The target is single-stranded DNA-binding protein.

Target sequence: MNKIAATGRVVADAELRFTAAGDPIASFRLASDVGFGDKKTTNWFACQIWGKRGEALAPHLTKGQQVTVFGQLTLREWTNKDGVKAISPDIRVDEIELQGGKQSTAPAKDGGSAPFHVTDEMIPF

Starting minibinder sequence: SGELDRFLRMLERGERLSPREARRLLELIARALRRVRSMKRVIRYIRGLGMLKGQYEHDPEIAERADEVIRMATRRLREVARAQHQ

Here is the predicted structure of the unmutated complex.
């Protein structure tokens, strides 16, 4: 069991999907900066908000929106189409706060994330 | 719209659509997305599409078309949401 808190910006507009059972999932990527000045690096989290809250929030989680998420971190191993293994830092979001002001810099590409599955699979980002 | 609503109710009750009914629903939703102005209606379409995709997860033609319509609906949802926040 863990709890992570991460502040950052939504990289691209959130997607709303439903499982075959009809359960809603809002998915988005979070760019979270760590450090200061020349030592700043960016962590890219794959976030999911399950249930009615995700359904309600998804249309408002747009590119550049500043958010703080609280949830459980999973380091999910996956293999891309070239056979290369990668680690996705996935957050199942328990709590989220939408903060004022969008960051209006040129958007980063979504990073070629794996496709979102209809079933209860986490975003494979 | 009556036919569209009937198919959505079938999915919501857990009833399986035939392949012909599935393809018809996909076309009806794609057409409805051009004029829909209700976030709740668009969300209902996406929910139905997720359920339909689950019924046809091993049929690549229907599943791929469902993904296309889900992408259209997601785009429309954002347009409708933006219109409400002017």
């Amino acid at each position: 069991m863990n709890k992570i808190a991460a502040t950052g910006r939504v990289v691209a507009d959130a997607e709303l999907r439903f499982t075959a059972a009809g359960d809603p999932i809002a998915s988005f990527r979070l760019a979270s900066d760590v450090g200061f000045g020349d030592k700043k690096t960016t962590n890219w989290f794959a976030c999911q908000i399950w249930g009615k809250r995700g359904e309600a929030l998804a249309p408002h989680l747009t590119k550049g929106q500043q958010v703080t998420v609280f949830g459980q971190l999973t380091l999910r191993e996956w293999t891309n189409k070239d056979g290369v293994k990668a680690i996705s830092p996935d957050i199942r979001v328990d709590e989220i706060e939408l903060q004022g002001g969008k960051q209006s810099t040129a958007p980063a590409k979504d990073g070629g994330s794996a496709p979102f599955h209809v079933t209860d699979e986490m975003i494979p980002f | 719209s009556g036919e569209l609503d009937r198919f959505l109710r079938m999915l919501e009750r857990g009833e399986r659509l035939s392949p012909r009914e599935a393809r018809r629903l996909l076309e009806l939703i794609a057409r409805a997305l051009r004029r829909v102005r209700s976030m709740k209606r668009v969300i209902r379409y996406i929910r139905g599409l997720g359920m339909l995709k689950g019924q046809y997860e091993h049929d690549p033609e229907i599943a791929e078309r469902a993904d296309e319509v889900i992408r259209m609906a997601t785009r429309r949802l954002r347009e409708v949401a933006r219109a409400q926040h002017q």

All structures and outcomes here are computed predictions, and none reflects a measured affinity.

## Round 1: K53W

The starting design is the first template, the design that a mutation must beat. What happens when its third helix receives K53W?

Result: The variant is far less likely to bind, by the model. Binder K53 lies near target R17, so removing its positive charge might seem helpful, but with tryptophan the binder can no longer be placed reliably. The bulky ring may not fit, though no dependable structure is available to show this.

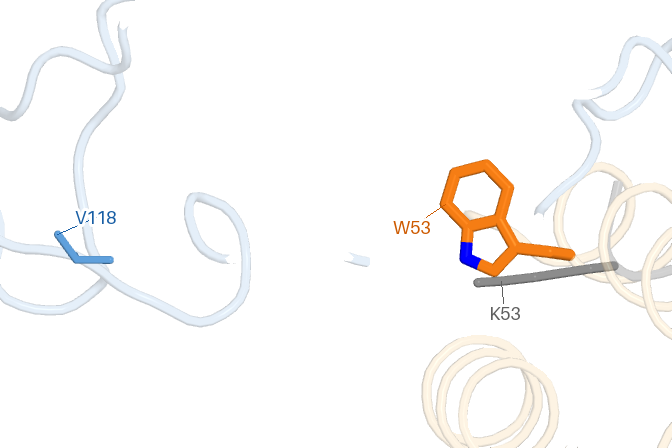
K53W with target V118, showing the old side chain in gray, the new one in orange and the target in blue. In every panel, a dashed line is a polar contact in that particular model; the text counts only contacts that most of the models share.

## Round 2: D67A

How does the binder fare with D67A, in its fourth helix?

Result: It is expected to be a weaker binder. D67 forms a salt bridge with R17, on a strand of the target, whereas the small, uncharged alanine makes no lasting contact. Losing that charge pair probably accounts for the decline, and D67 stays.

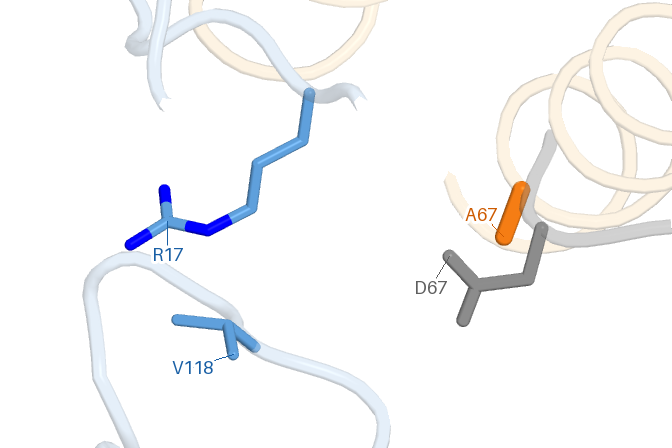
D67A, shown with target R17 and V118.

## Round 3: R47S/E57V

What follows from combining R47S, in the binder's third helix, with E57V, in a loop?

Result: The modelled interface deteriorates sharply, leaving no trustworthy binding arrangement. In the template, R47 rests against target F18, while E57 has no regular partner on the target. Serine is probably too short to cover the aromatic ring as arginine does, but the blame cannot be assigned to either mutation alone.

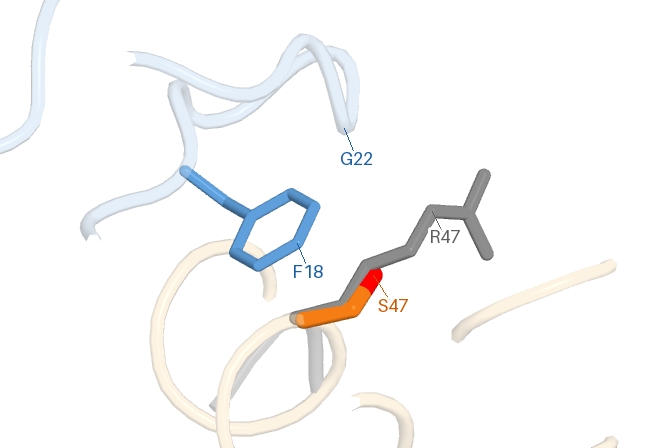
R47S with target F18 and G22, the variant superimposed on the template's pose.

## Round 4: M51R

What does M51R, in the binder's third helix, do to predicted binding?

Result: The mutation is predicted to diminish binding. M51 lies against target G22, whereas arginine only grazes T19, A20 and G22. A flexible, nonpolar methionine may suit this small, uncharged patch better than a charged group does. Binder T74 gains a contact with target E15, but the variant still falls short and is dropped.

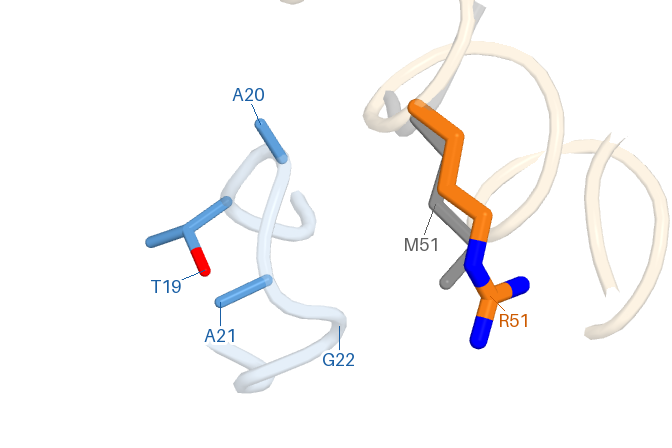
M51R beside target T19, A20, A21 and G22.

## Round 5: I46V

How does shortening a side chain in the binder's third helix, with I46V, affect the design?

Result: The modelled interface is essentially unchanged in quality. I46 touches both L16 and F18, hydrophobic residues on the target strand. Valine, one carbon smaller, keeps F18 but loses L16, apparently at little cost. With no gain, the template remains the starting design.

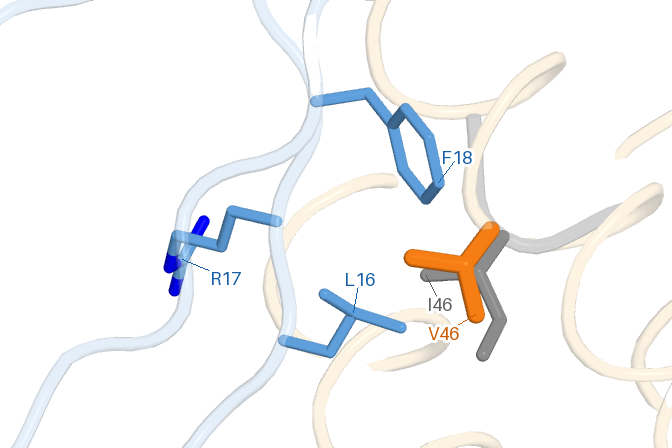
I46V with target L16, R17 and F18.

## Round 6: I46L

What happens when the same binder position takes the mutation I46L?

Result: This variant is expected to be a stronger binder. Leucine meets the same target residues as isoleucine, L16 and F18, so the contacts alone do not explain the gain. It branches farther from the backbone and generally favors helices, which may allow a better fit in this setting. I46L enters the template.

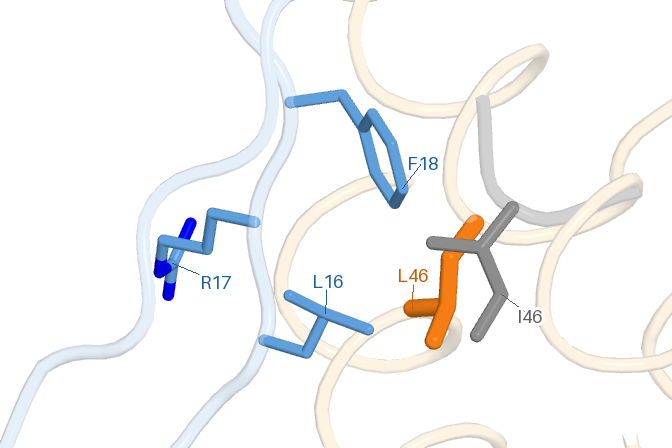
I46L with target L16, R17 and F18.

## Round 7: R78A/Q84A

What is the effect of R78A/Q84A, both in the binder's fourth helix?

Result: The pair is predicted to boost binding. A78 still touches D13, in a target loop, but cannot form the salt bridge that R78 makes with it. Neither glutamine nor alanine at binder position 84 engages the target consistently, and binder M51 loses its contact with target G22.

These changes offer no clear reason for the gain. Alanine may help stabilize the helix, but neither mutation can be credited separately. Both join I46L in the template.

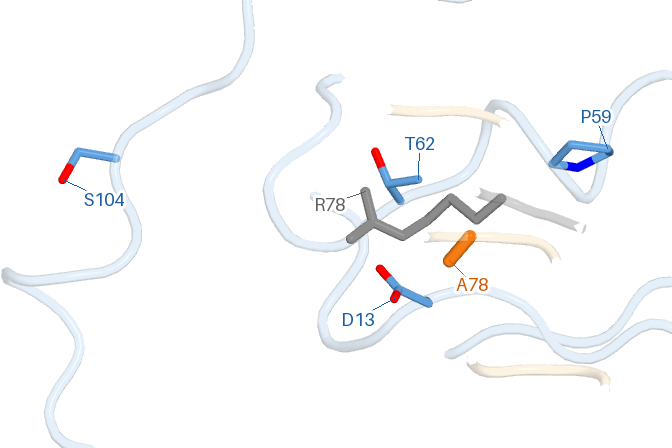
R78A with target D13, P59, T62 and S104.

## Round 8: G54L

How does the design respond to G54L, in the binder's third helix?

Result: The modelled interface deteriorates greatly. Leucine, like glycine, only brushes target A20, but the binder shifts its position. Its I43 and L46 both lose target F18, and its D67 loses the salt bridge to R17. Glycine probably permits a close approach that a large side chain obstructs, so G54 is retained.

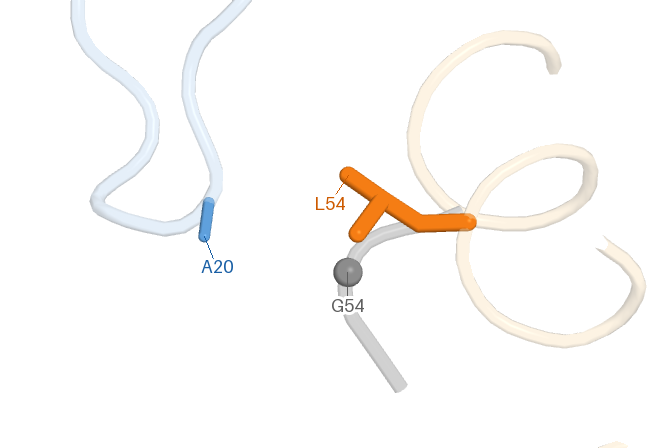
G54L next to target A20.

## Round 9: M39S

What does the model make of M39S, in the binder's third helix?

Result: The variant is about as likely to bind as the template. M39 rests on P59, in a target helix, and the short, polar serine gives up that contact. The nonpolar contact therefore seems dispensable here, but removing it brings no benefit and M39 stays.

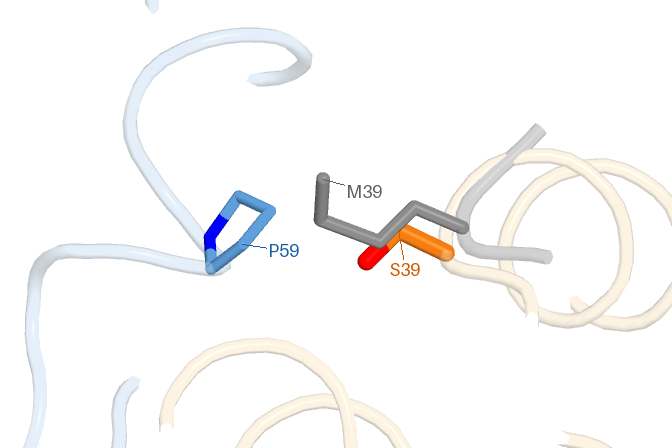
M39S with target P59.

## Round 10: L46V

With R78A/Q84A now in the binder, what does L46V do?

Result: Predicted binding holds roughly steady. Valine again touches target F18 without reaching L16, while binder T74 picks up a contact with target D13. Valine has now matched both isoleucine and leucine, although leucine beat isoleucine directly. The templates differ, which suggests that the value of a side chain depends on its surroundings. L46 remains.

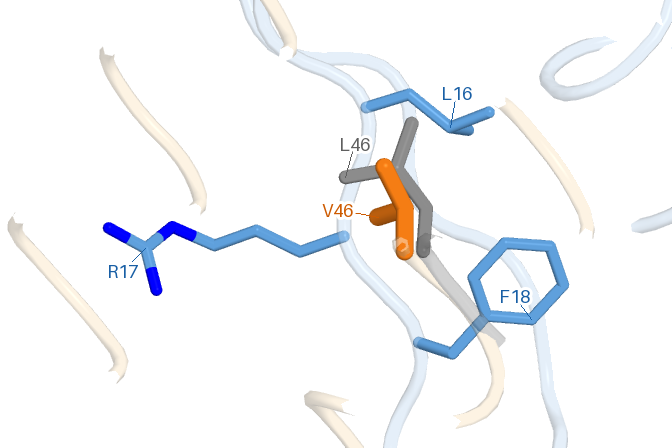
L46V with target L16, R17 and F18.

## Round 11: T74N

What comes of T74N, in the binder's fourth helix?

Result: The modelled interface improves. T74 touches target E15. Asparagine keeps that contact, extends to L16 and forms a hydrogen bond with the L16 backbone. Its amide reaches farther than threonine's hydroxyl and is well suited to pairing with exposed backbone groups on a strand, a likely source of the gain.

Binder R71 also ends up near the similarly charged target R17, without cancelling the benefit. T74N is added to the template.

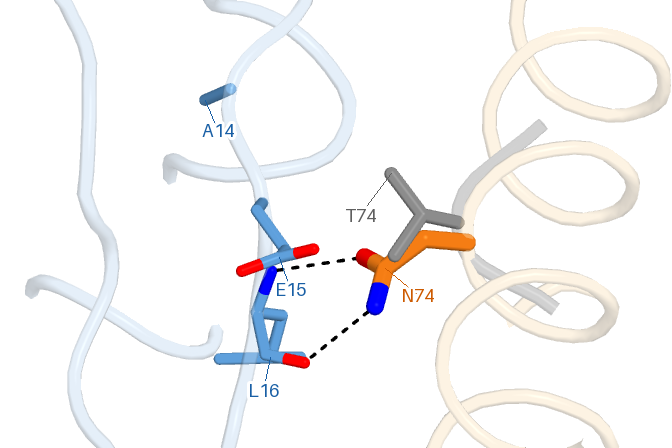
T74N with target A14, E15 and L16.

## Round 12: M51R

How does M51R fare in a binder that now carries I46L/T74N/R78A/Q84A?

Result: This time the model finds little difference. M51 lies against target G22 in the current template, while arginine merely skims T19 and A20, and binder I43 loses target L16. The contacts do not show why the penalty of round 4 is absent; perhaps the revised interface depends less on this site. Arginine helps in neither setting, so M51 is kept.

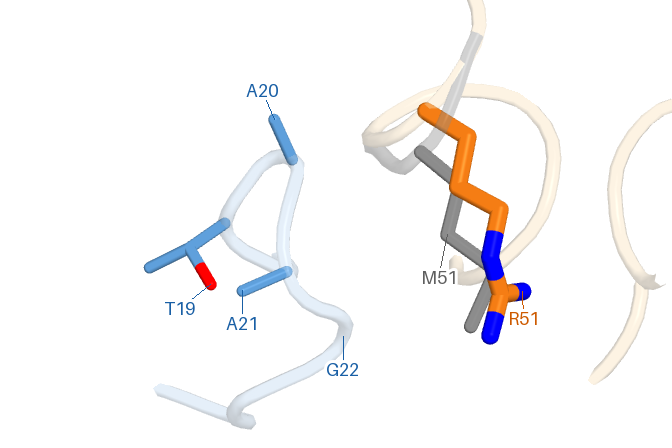
M51R with target T19, A20, A21 and G22.

## Round 13: I29V

What is the consequence of I29V, in the binder's second helix?

Result: The variant is expected to bind about as well as the template. Neither side chain has a persistent contact with the target, which fits the neutral outcome. A salt bridge that the template makes between binder R47 and target E55 disappears, with no evident cost. I29V is not adopted.

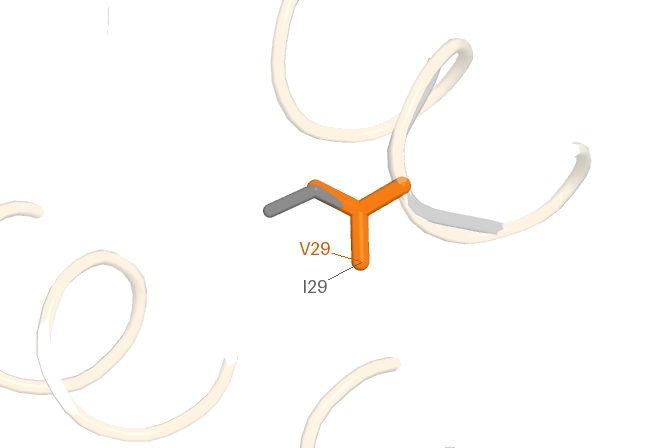
I29V with the old binder superimposed on the new pose and no target residue near enough to draw.

## Round 14: L77F

What happens when L77F puts an aromatic ring in the binder's fourth helix?

Result: The modelled interface neither improves nor deteriorates appreciably. L77 contacts target P59, and the larger phenylalanine also reaches L16 and A58. Meanwhile, target R17 loses its salt bridge with binder D67 and its contact with binder I70, though it also escapes the nearby positive charge of R71. The gains and losses may cancel, and L77 stays.

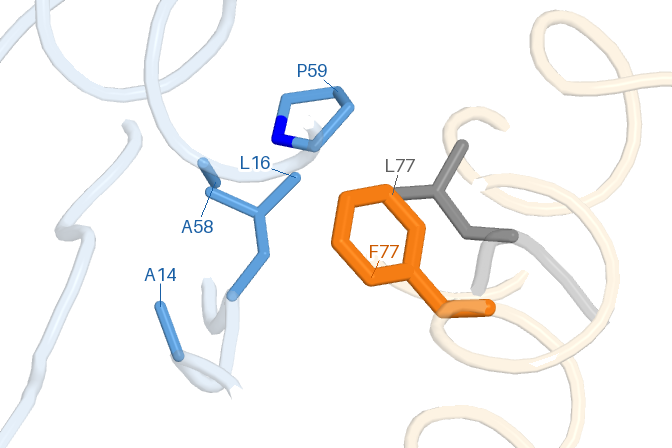
L77F among target A14, L16, A58 and P59.

## Round 15: L46I

What does L46I, which restores the binder's original residue, do in the current template?

Result: The reversal is predicted to diminish binding severely. L46 sits against target L16 and F18, but with isoleucine the model finds no reliable way to seat the binder. This agrees in direction with round 6, yet the size is unexplained, since the starting design accommodates isoleucine. Branching near the backbone cannot be the whole reason, because valine shares that feature and is tolerated in earlier templates. L46 is kept.

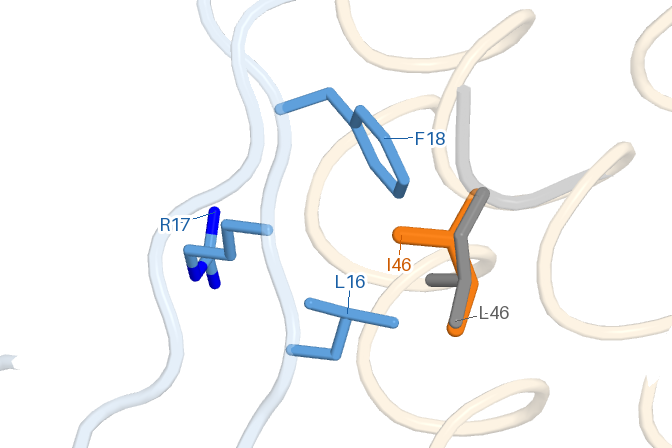
L46I with target L16, R17 and F18, the variant overlaid on the template's pose.

## Round 16: I70W

How does I70W, in the binder's fourth helix, change the prediction?

Result: The likelihood of binding is much the same, by the model. I70 leans on target R17. Tryptophan spreads across E15, L16 and R17 and adds a hydrogen bond to the L16 backbone. However, R17 loses its salt bridge with binder D67, along with its closeness to the positive K53 and R71. The ring seems to trade one set of interactions for another, and the template is unchanged.

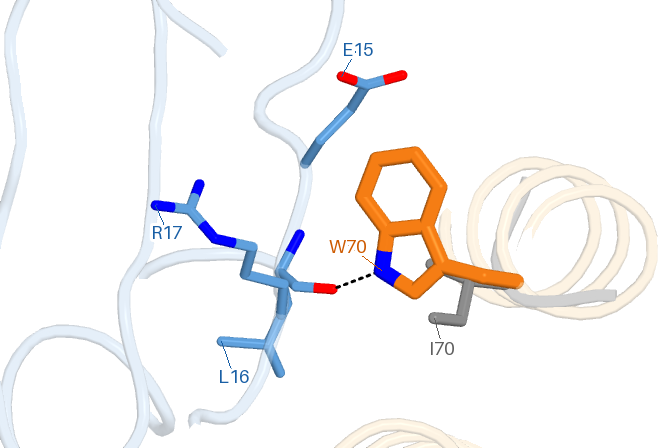
I70W with target E15, L16 and R17.

## Round 17: L46I/K53Y

What is the outcome of L46I/K53Y, both in the binder's third helix?

Result: The variant is expected to be a much weaker binder, and its placement is uncertain. The mutations replace L46, which contacts target L16 and F18, and K53, which lies near target R17. L46I alone causes a comparable setback in round 15, so tyrosine cannot be called harmful from this round; it simply fails to rescue the design. Neither mutation is carried forward.

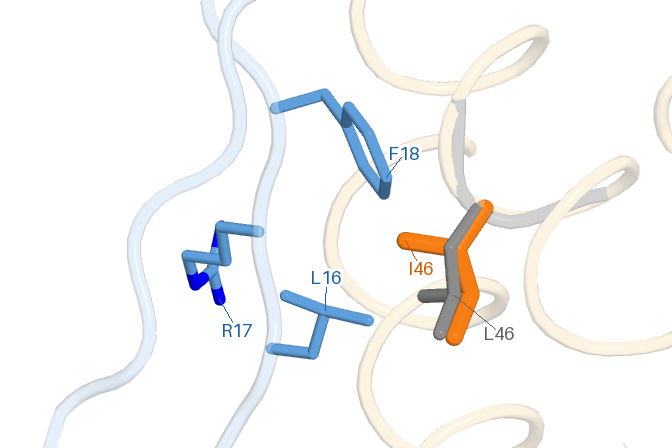
L46I from the double mutant, overlaid on the template's pose, with target L16, R17 and F18.

## Round 18: R71I

What does R71I, in the binder's fourth helix, do to the design?

Result: Predicted binding is largely unaffected. R71 holds a positive charge near target R17, while isoleucine has no sustained contact with the target. Any repulsion between the arginines is probably mild, as removing it yields no clear gain. R71 stays.

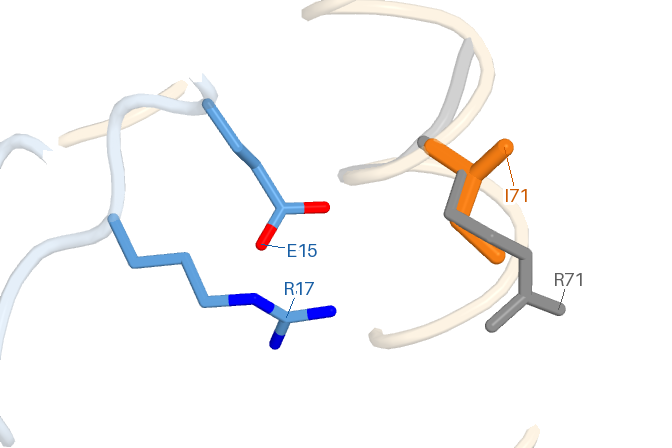
R71I with target E15 and R17.

## The final design and what the target favors

The best design is the template from round 11, carrying I46L/T74N/R78A/Q84A. It is far more likely to bind than the starting design, by the model, and its interface is predicted with confidence.

Final sequence: SGELDRFLRMLERGERLSPREARRLLELIARALRRVRSMKRVIRYLRGLGMLKGQYEHDPEIAERADEVIRMANRRLAEVARAAHQ

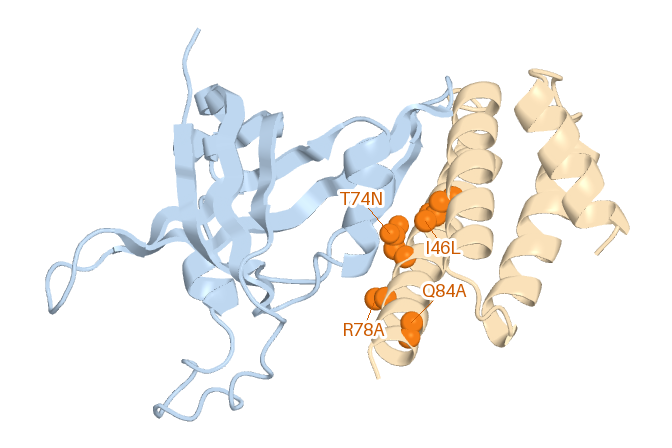
The final complex, with the target in pale blue, the binder in pale orange and side chains that differ from the start as orange spheres.

The predictions favor a binder whose third and fourth helices cover the target strand from E15 to F18. Target L16 and F18 call for nonpolar surface, supplied by binder I43 and L46, with R47 also lying against F18. Leucine is the safest choice at position 46, although valine is tolerated where tested. Along the same strand, the model favors asparagine at binder position 74, hydrogen bonded to the L16 backbone, and aspartate at 67, paired with target R17 alongside the nonpolar I70.

Around this core, binder M39, L77 and A81 meet target P59, while R47 and R82 form salt bridges with target E55 and D13. These outer contacts look more negotiable, since M39 and the E55 bridge can each be lost with little predicted effect. Alanines at binder positions 78 and 84 are favored as a pair.

The predictions argue against a bulky replacement for binder G54, tryptophan at 53, alanine at 67, a return to isoleucine at 46, and the R47S/E57V combination. Larger aromatics at 70 or 77 bring no net advantage, so added contacts seem most useful when they leave the existing ones intact.